# A nanobody against a polymerase nucleotidyl transferase domain

The target is a protein containing a polymerase nucleotidyl transferase domain, and the sequence used may cover only that domain.

Target sequence: MKEEVKKILLEIVEKLKREYKPIKIILYDSYAYGNPTEDSDIDLLILKNTNKRRVDRFVQVKRIIYNPNCKIPVSPLVYSPEELEERLRIGDDFIKEIIQKGTILYERASS

Starting nanobody (VHH), 113 residues: DVQLQASGGGSVQAGGSLRLSCVASQNINRFILLGWYRQVPGSQRERVALIADGDATYAGSVEGRFTISRDNAKNSIYLQMNNLKPEDSAVYYCRAMGPDDYWGQGTQVTVSS

Predicted complex (target, then binder):
Amino acid sequence: MKEEVKKILLEIVEKLKREYKPIKIILYDSYAYGNPTEDSDIDLLILKNTNKRRVDRFVQVKRIIYNPNCKIPVSPLVYSPEELEERLRIGDDFIKEIIQKGTILYERASS
Amino acid sequence: DVQLQASGGGSVQAGGSLRLSCVASQNINRFILLGWYRQVPGSQRERVALIADGDATYAGSVEGRFTISRDNAKNSIYLQMNNLKPEDSAVYYCRAMGPDDYWGQGTQVTVSS
């Protein structure tokens, strides 16, 4: 992974830890287990205990991580634990691949 | 392949407490979600509690009375059930999720008036 991308990911994680307080952040697809191209997004699965509508979560995360100097698009996908449980229950292969192959960027410590 | 062994069920009077335990045959750190579910005969299995790392969520009917917890060193998941009501009577199942899905065999909880 290029050093520039590592710096971008670290900044995103720090902003989200501070301002969103997610349970877990997982990097997936091209930047985690694929071959990213110049058109590739940074794809993030964000586990967060929330009752907000999906569109509101997306907007909130995009505002928090906004960086006009970042040339790589960031695509957040926010799931609550209940929603993640339902995806796993129905055997969603997309979600299962993210959990199996994704890179954990952040996880909240159990206490 | 992962095996989950549930225990701790029994009979108790309303207002009483029970603690359920579930021991996994592998490290529970590998699972993204751990949970407890319950089923009354003739009904669908319903979610009681989930734990994701350090965050727990509960069905509204048990919030404030039940507590899910985990002990990674013992590969164990617990459900502390306080102020039990007759409507809490069910078979309780532990579950470990992600990427694959595993269930315990169940433990019977019976709450009498």
């Amino acid at each position: 992974m290029k050093e520039e991308v590592k710096k971008i990911l670290l900044e995103i994680v720090e902003k989200l830890k501070r301002e969103y307080k997610p349970i877990k952040i997982i990097l997936y697809d091209s930047y985690a287990y694929g071959n990213p191209t110049e058109d590739s997004d940074i794809d993030l699965l964000i586990l967060k205990n929330t009752n907000k509508r999906r569109v509101d979560r997306f907007v909130q995360v995009k505002r928090i991580i906004y960086n006009p100097n970042c040339k790589i698009p960031v695509s957040p996908l926010v799931y609550s634990p209940e929603e993640l449980e339902e995806r796993l229950r129905i055997g969603d292969d997309f979600i299962k691949e993210i959990i199996q192959k994704g890179t954990i960027l952040y996880e909240r410590a159990s206490s | 392949d992962v095996q989950l062994q549930a225990s701790g069920g029994g009979s108790v009077q309303a207002g009483g407490s029970l603690r359920l335990s579930c021991v996994a045959s592998q490290n529970i750190n590998r699972f993204i979600l751990l949970g407890w579910y319950r089923q009354v005969p003739g009904s669908q299995r319903e979610r009681v509690a989930l734990i994701a790392d350090g965050d727990a969520t509960y069905a509204g009917s048990v919030e404030g009375r039940f507590t899910i917890s985990r002990d990674n060193a013992k590969n164990s998941i617990y459900l502390q059930m306080n102020n039990l009501k007759p409507e809490d009577s069910a078979v309780y199942y532990c579950r470990a999720m992600g990427p694959d899905d595993y269930w315990g065999q169940g433990t019977q909880v019976t709450v009498s008036s």

The site on the target combines a helical surface, including Pro81, Glu82, Leu84, Glu85, Arg89, Lys96, Ile99 and Gln100, with the strand residues Ile23, Lys24 and Leu47 and the loop residues Asn49 and Arg108 to Ser110. Numbering runs sequentially along each chain, without an antibody numbering scheme.

All structures and outcomes here come from computation, and none reflects a measured affinity. Each candidate makes one change to the template, meaning the best design so far, and is compared with it.

## CDR2 and CDR3 positions

The first candidate has serine in place of Gly54, a CDR2 residue that only grazes the target's Ser110. The change is expected to help, and the candidate becomes the template. Ser54 rests against Ser110, so a small polar side chain probably fills some space beside this polar loop.

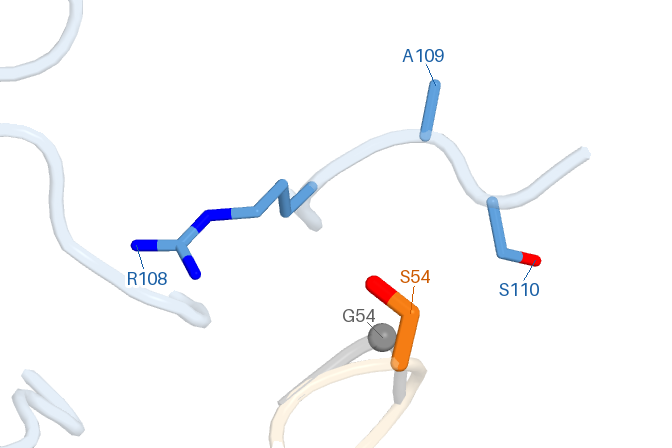
Serine in place of Gly54 near the target's Arg108, Ala109 and Ser110, with the old side chain gray, the new one orange and target residues blue, as in all the close-ups. Only one of the repeated predictions is pictured each time, with dashes for its possible hydrogen bonds; only those that persist from model to model count as bonds in the text.

Also in CDR2, valine goes in place of Thr57, which lies against the target's Glu82 and hydrogen-bonds to it. The modelled interaction gets stronger, and valine is kept. Val57 gives up the hydrogen bond but touches both Pro81 and Glu82. The two side chains have similar shapes, so nonpolar contact with the proline ring appears to be worth more here than the hydroxyl.

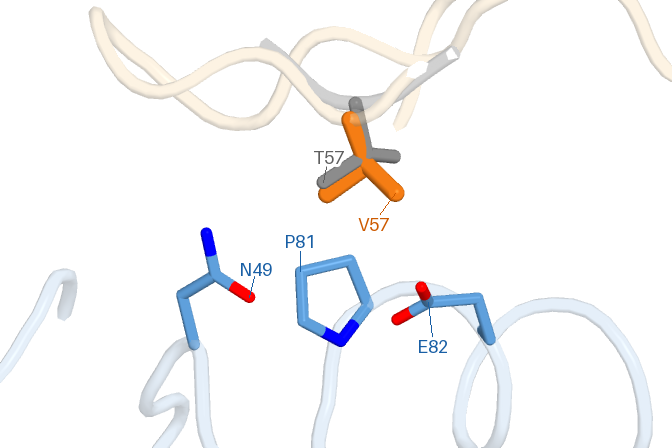
Valine in place of Thr57, with the target's Asn49, Pro81 and Glu82.

The next change puts serine in place of Asp101, a CDR3 residue with no lasting contact with the target. The predicted effect is positive, and Ser101 joins the template. The serine makes no lasting contact either, so the contacts do not explain the gain.

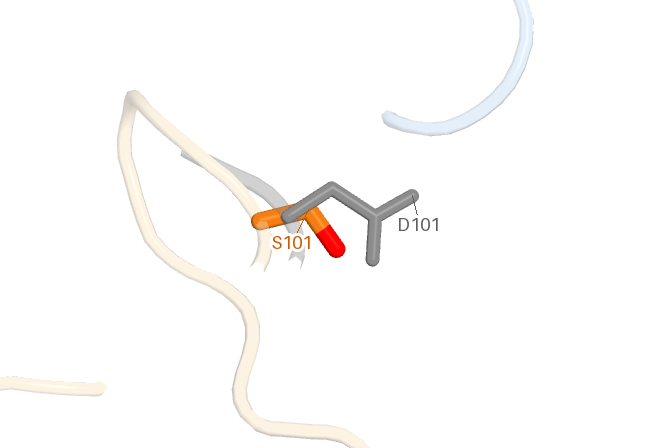
Serine in place of Asp101, with no target residue near enough to be drawn.

## CDR1 and CDR3 against the helices

One candidate carries tryptophan in place of Leu33, the CDR1 residue that sits on the target's Pro81, Leu84 and Glu85. This is expected to hurt badly, and leucine stays. The nanobody can no longer be placed reliably on the target. The large indole ring probably does not fit where leucine meets the helix.

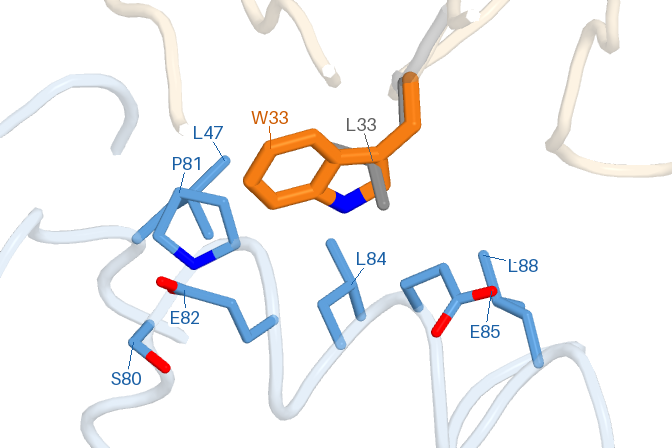
Tryptophan in place of Leu33, overlaid on the template's pose, with target residues including Pro81, Leu84 and Glu85.

In CDR3, tryptophan goes in place of Pro99, which lies against the target's Ile99 and Gln100. The modelled interaction gets much weaker, and the change is dropped. Trp99 still touches Gln100 but misses Ile99. Proline's compact ring may suit that contact, and its restricted backbone may also hold the loop in shape.

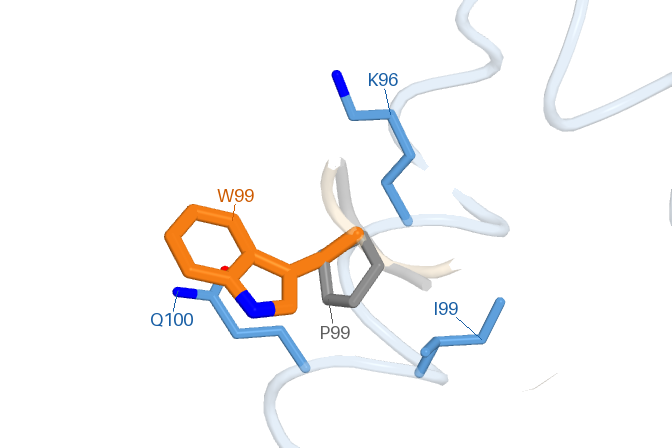
Tryptophan in place of Pro99, with the target's Lys96, Ile99 and Gln100.

Another candidate has leucine in place of Ile32, a CDR1 residue touching the target's Lys24, Leu84 and Ile99. The predicted effect is strongly negative, so isoleucine remains. Leu32 reaches the same three residues, but the contacts of CDR2 shift. The binder's Asp53 leaves the target's Ile23 and Glu107, loses its salt bridge to Lys24 and meets Arg108, while the binder's Ala52 picks up Pro81. Moving the side chain's branch point may alter how the neighbouring loops sit.

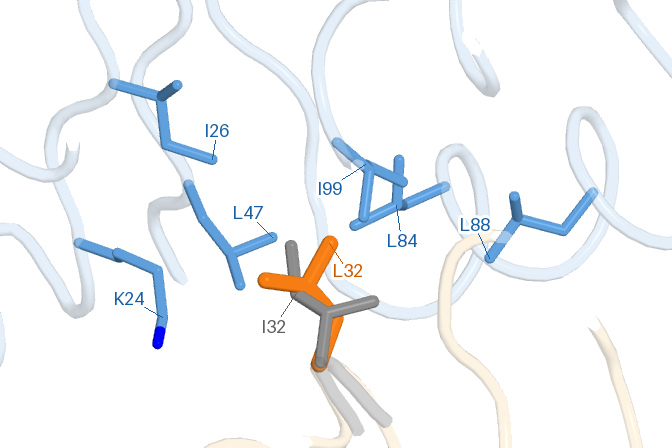
Leucine in place of Ile32, with target residues including Lys24, Leu47, Leu84 and Ile99.

Glutamate in place of Pro99 tests a charged side chain at the contact with the target's Ile99 and Gln100. It is expected to reduce affinity sharply and is not kept. Glu99 touches Gln100 and forms a hydrogen bond with it but, like tryptophan, loses Ile99. Both results suggest that contact with Gln100 cannot replace proline's nonpolar fit or its stiffness.

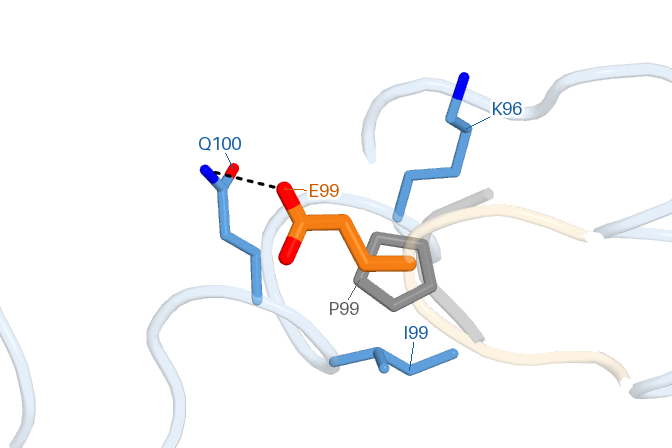
Glutamate in place of Pro99, with the target's Lys96, Ile99 and Gln100.

One position along, serine goes in place of Asp100, which just brushes the target's Lys96. The modelled interaction weakens greatly, and the template keeps its aspartate. Ser100 has no persistent contact with the target. A loose attraction to the lysine or a role in shaping CDR3 may be lost, though so faint a contact hardly explains the size of the drop.

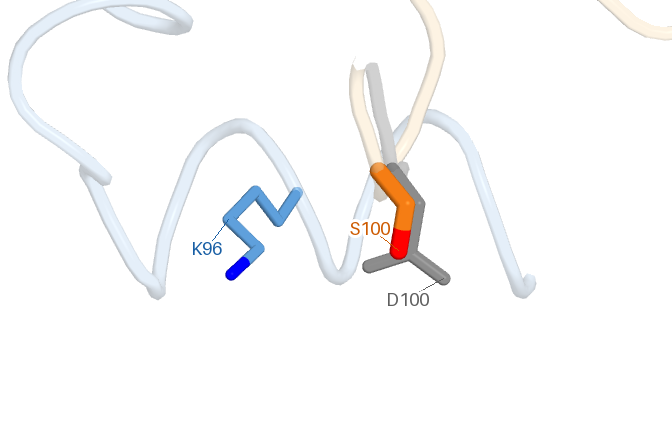
Serine in place of Asp100, with the target's Lys96.

## CDR2 and CDR1 by the strands and Pro81

The next candidate has arginine in place of Asp55, a CDR2 residue that touches the target's Ile23 and forms a salt bridge with Arg108. The change is expected to hurt a great deal and is discarded. No dependable binding geometry emerges. Reversing the charge probably turns attraction to Arg108 into repulsion, while also adding bulk.

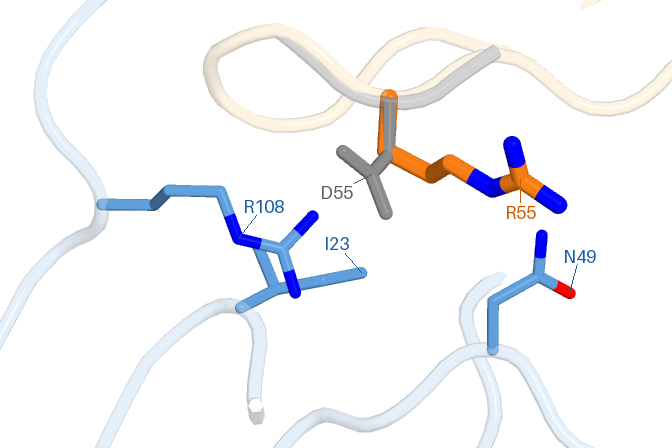
Arginine in place of Asp55, overlaid on the template's pose, with the target's Ile23, Asn49 and Arg108.

Nearby in CDR2, leucine goes in place of Ala52, which touches the target's Ile23. The predicted effect is about neutral, and the template keeps alanine. Leu52 reaches Ile23, Leu47 and Pro81 on the target. The binder also gains contacts from Ile32 to Leu47 and from Ser54 to Ser110, plus a backbone hydrogen bond from Pro99 to Lys96. Its Leu33, however, loses Pro81, so the gains and the loss may cancel.

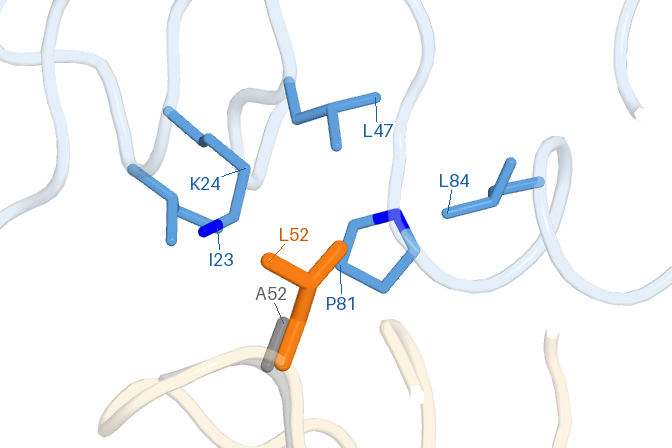
Leucine in place of Ala52, with target residues including Ile23, Leu47 and Pro81.

Back in CDR1, asparagine goes in place of Leu33, the residue resting on the target's Pro81, Leu84 and Glu85. The predicted effect is heavily negative, and leucine is retained. The model cannot settle on a placement for this candidate. Asparagine is close to leucine in size but polar, so together with the tryptophan result it suggests a need for both moderate size and nonpolar character.

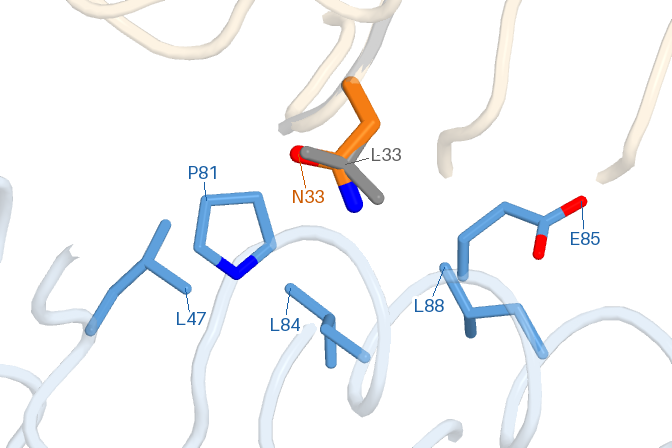
Asparagine in place of Leu33, overlaid on the template's pose, with target residues including Pro81, Leu84 and Glu85.

Another change puts glycine in place of Asp53. This CDR2 aspartate touches the target's Ile23 and forms a salt bridge with Lys24, but also lies near the like-charged Glu107. The change is expected to enhance affinity, and the candidate becomes the template. Gly53 only skims Ile23 and Ser110, while the binder's Ile32 gains the target's Leu47 and its Ala52 gains Pro81. Relief from charge repulsion and a more flexible turn may let the neighbours settle in, outweighing the lost salt bridge.

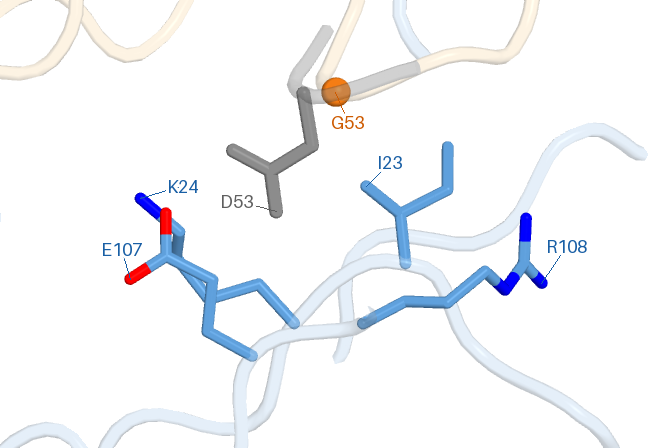
Glycine in place of Asp53, with the target's Ile23, Lys24, Glu107 and Arg108.

Glycine then goes in place of Ile32, which in this template touches the target's Leu47, Leu84 and Ile99. The modelled interaction becomes far weaker, so Ile32 stays. The predicted complex has no trustworthy arrangement. Removing the side chain probably leaves this hydrophobic patch uncovered, and the earlier leucine result suggests that the shape covering it matters too.

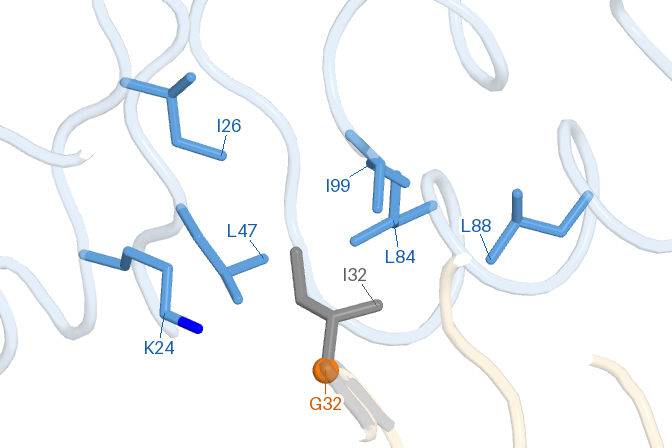
Glycine in place of Ile32, overlaid on the template's pose, with target residues including Leu47, Leu84 and Ile99.

## Around the target's Pro81 and Glu85

At the base of CDR3, aspartate goes in place of Arg95, which forms a salt bridge with the target's Glu85. This is expected to reduce affinity substantially, and arginine is kept. Asp95 pairs with the target's Arg89 instead, while the binder's Tyr37 gains a hydrogen bond to Arg89 and its Met97 touches Glu85. The new pairing apparently cannot compensate for removing a partner of Glu85 and putting a negative charge near it.

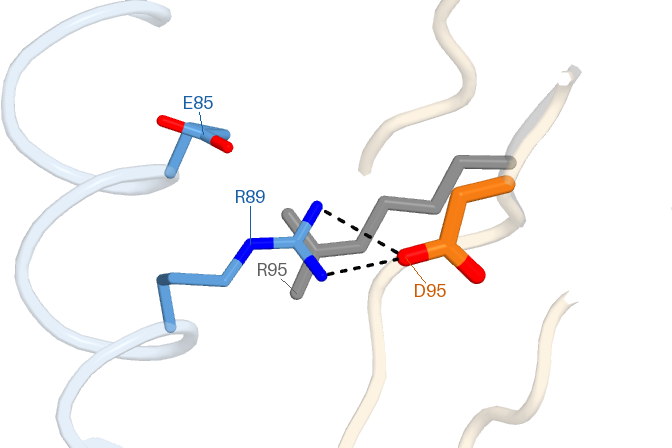
Aspartate in place of Arg95, with the target's Glu85 and Arg89.

The next candidate has threonine in place of Leu50, a CDR2 residue lying across the target's Pro81, Glu82 and Glu85. The predicted effect is severely negative, and the change is not adopted. The nanobody's position on the target becomes uncertain. Threonine is probably too short and polar to cover the proline ring and the carbon portions of the two glutamates.

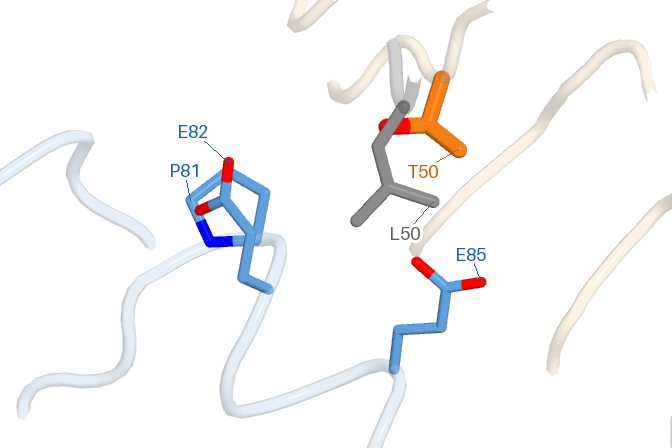
Threonine in place of Leu50, overlaid on the template's pose, with the target's Pro81, Glu82 and Glu85.

Isoleucine goes in place of Ala52, which now touches the target's Ile23 and Pro81. It is expected to hurt considerably, and alanine stays. Ile52 keeps both contacts and adds the target's Leu47, but the binder's Leu33 loses Pro81 and its framework residue Asn72 loses a hydrogen bond to Ser110. Branching next to the backbone may crowd this spot more than leucine does, although leucine was tested before Gly53 was present.

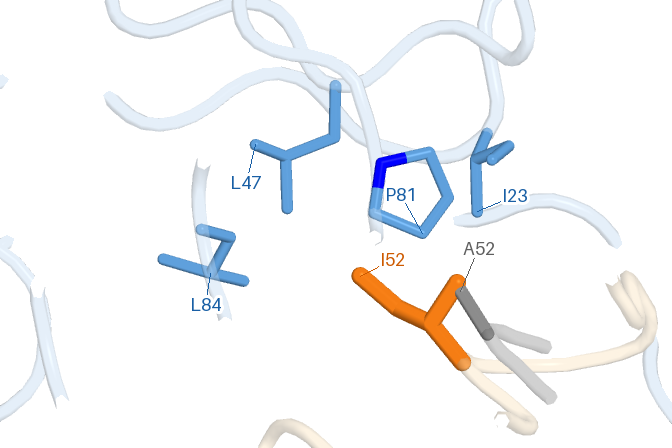
Isoleucine in place of Ala52, with the target's Ile23, Leu47, Pro81 and Leu84.

A further candidate has tryptophan in place of Ala52, at the same contact with the target's Ile23 and Pro81. The modelled interaction gets much weaker, and the template is unchanged. No credible docking arrangement is found. The space probably has room for leucine at most, and none of the larger residues tried improves on alanine.

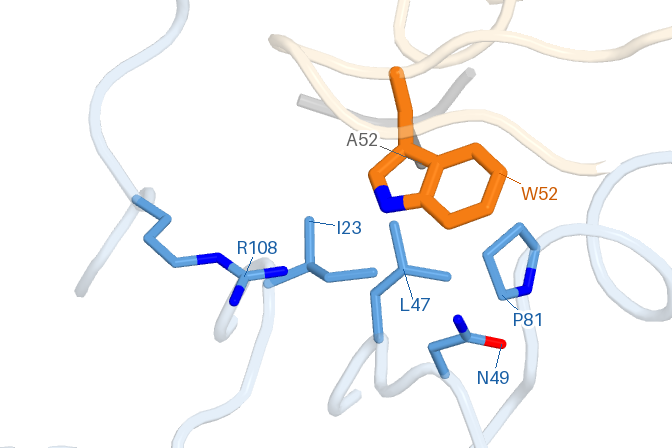
Tryptophan in place of Ala52, overlaid on the template's pose, with target residues including Ile23, Leu47 and Pro81.

## The resulting interface

The best design is the template carrying Gly53, Ser54, Val57 and Ser101. Its modelled interaction is much stronger than that of the starting nanobody, and its interface is predicted with confidence.

Final sequence: DVQLQASGGGSVQAGGSLRLSCVASQNINRFILLGWYRQVPGSQRERVALIAGSDAVYAGSVEGRFTISRDNAKNSIYLQMNNLKPEDSAVYYCRAMGPDSYWGQGTQVTVSS

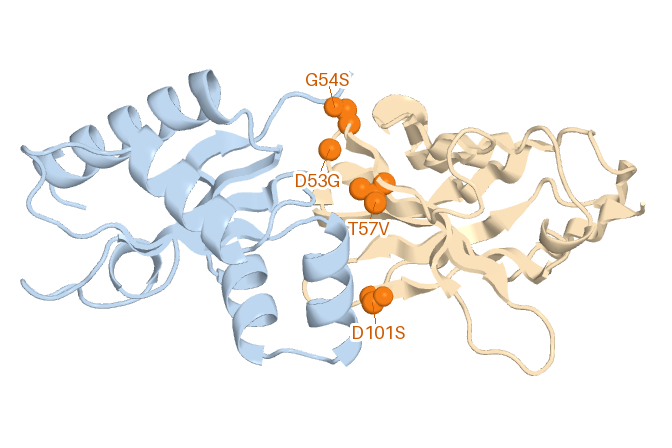
The whole final complex, with the target pale blue, the binder pale orange and the side chains that differ from the start shown as orange spheres.

## What the target wants from a binder

The predictions favor closely fitted nonpolar side chains at the centre of the site. The binder's Ile32 covers the target's Leu47, Leu84 and Ile99, while its Leu33, Leu50 and Val57 gather around Pro81 and the adjoining helix. A small alanine at binder position 52 fits against the target's Ile23 and Pro81, and proline at binder position 99 meets the target's Ile99 and Gln100.

Around this centre, they favor complementary charges: the binder's Arg95 for the target's Glu85, and its Asp55 for Arg108. The binder's framework residues Tyr37 and Arg47 also bond to Glu85, and Asn72 to Ser110, though none of these three is varied. At the edges of the binder's footprint, the preference is for glycine at 53, serine at 54 and 101, and aspartate at 100, with the reasons for the last two unclear.

The predictions argue against tryptophan at binder positions 33, 52 and 99, polar replacements for Leu33, Leu50 or Pro99, and charge reversal at 55 or 95. They also disfavor removing or reshaping Ile32 and putting isoleucine at 52. An added contact or hydrogen bond is no guarantee of a predicted gain, especially when it comes at the cost of the existing fit.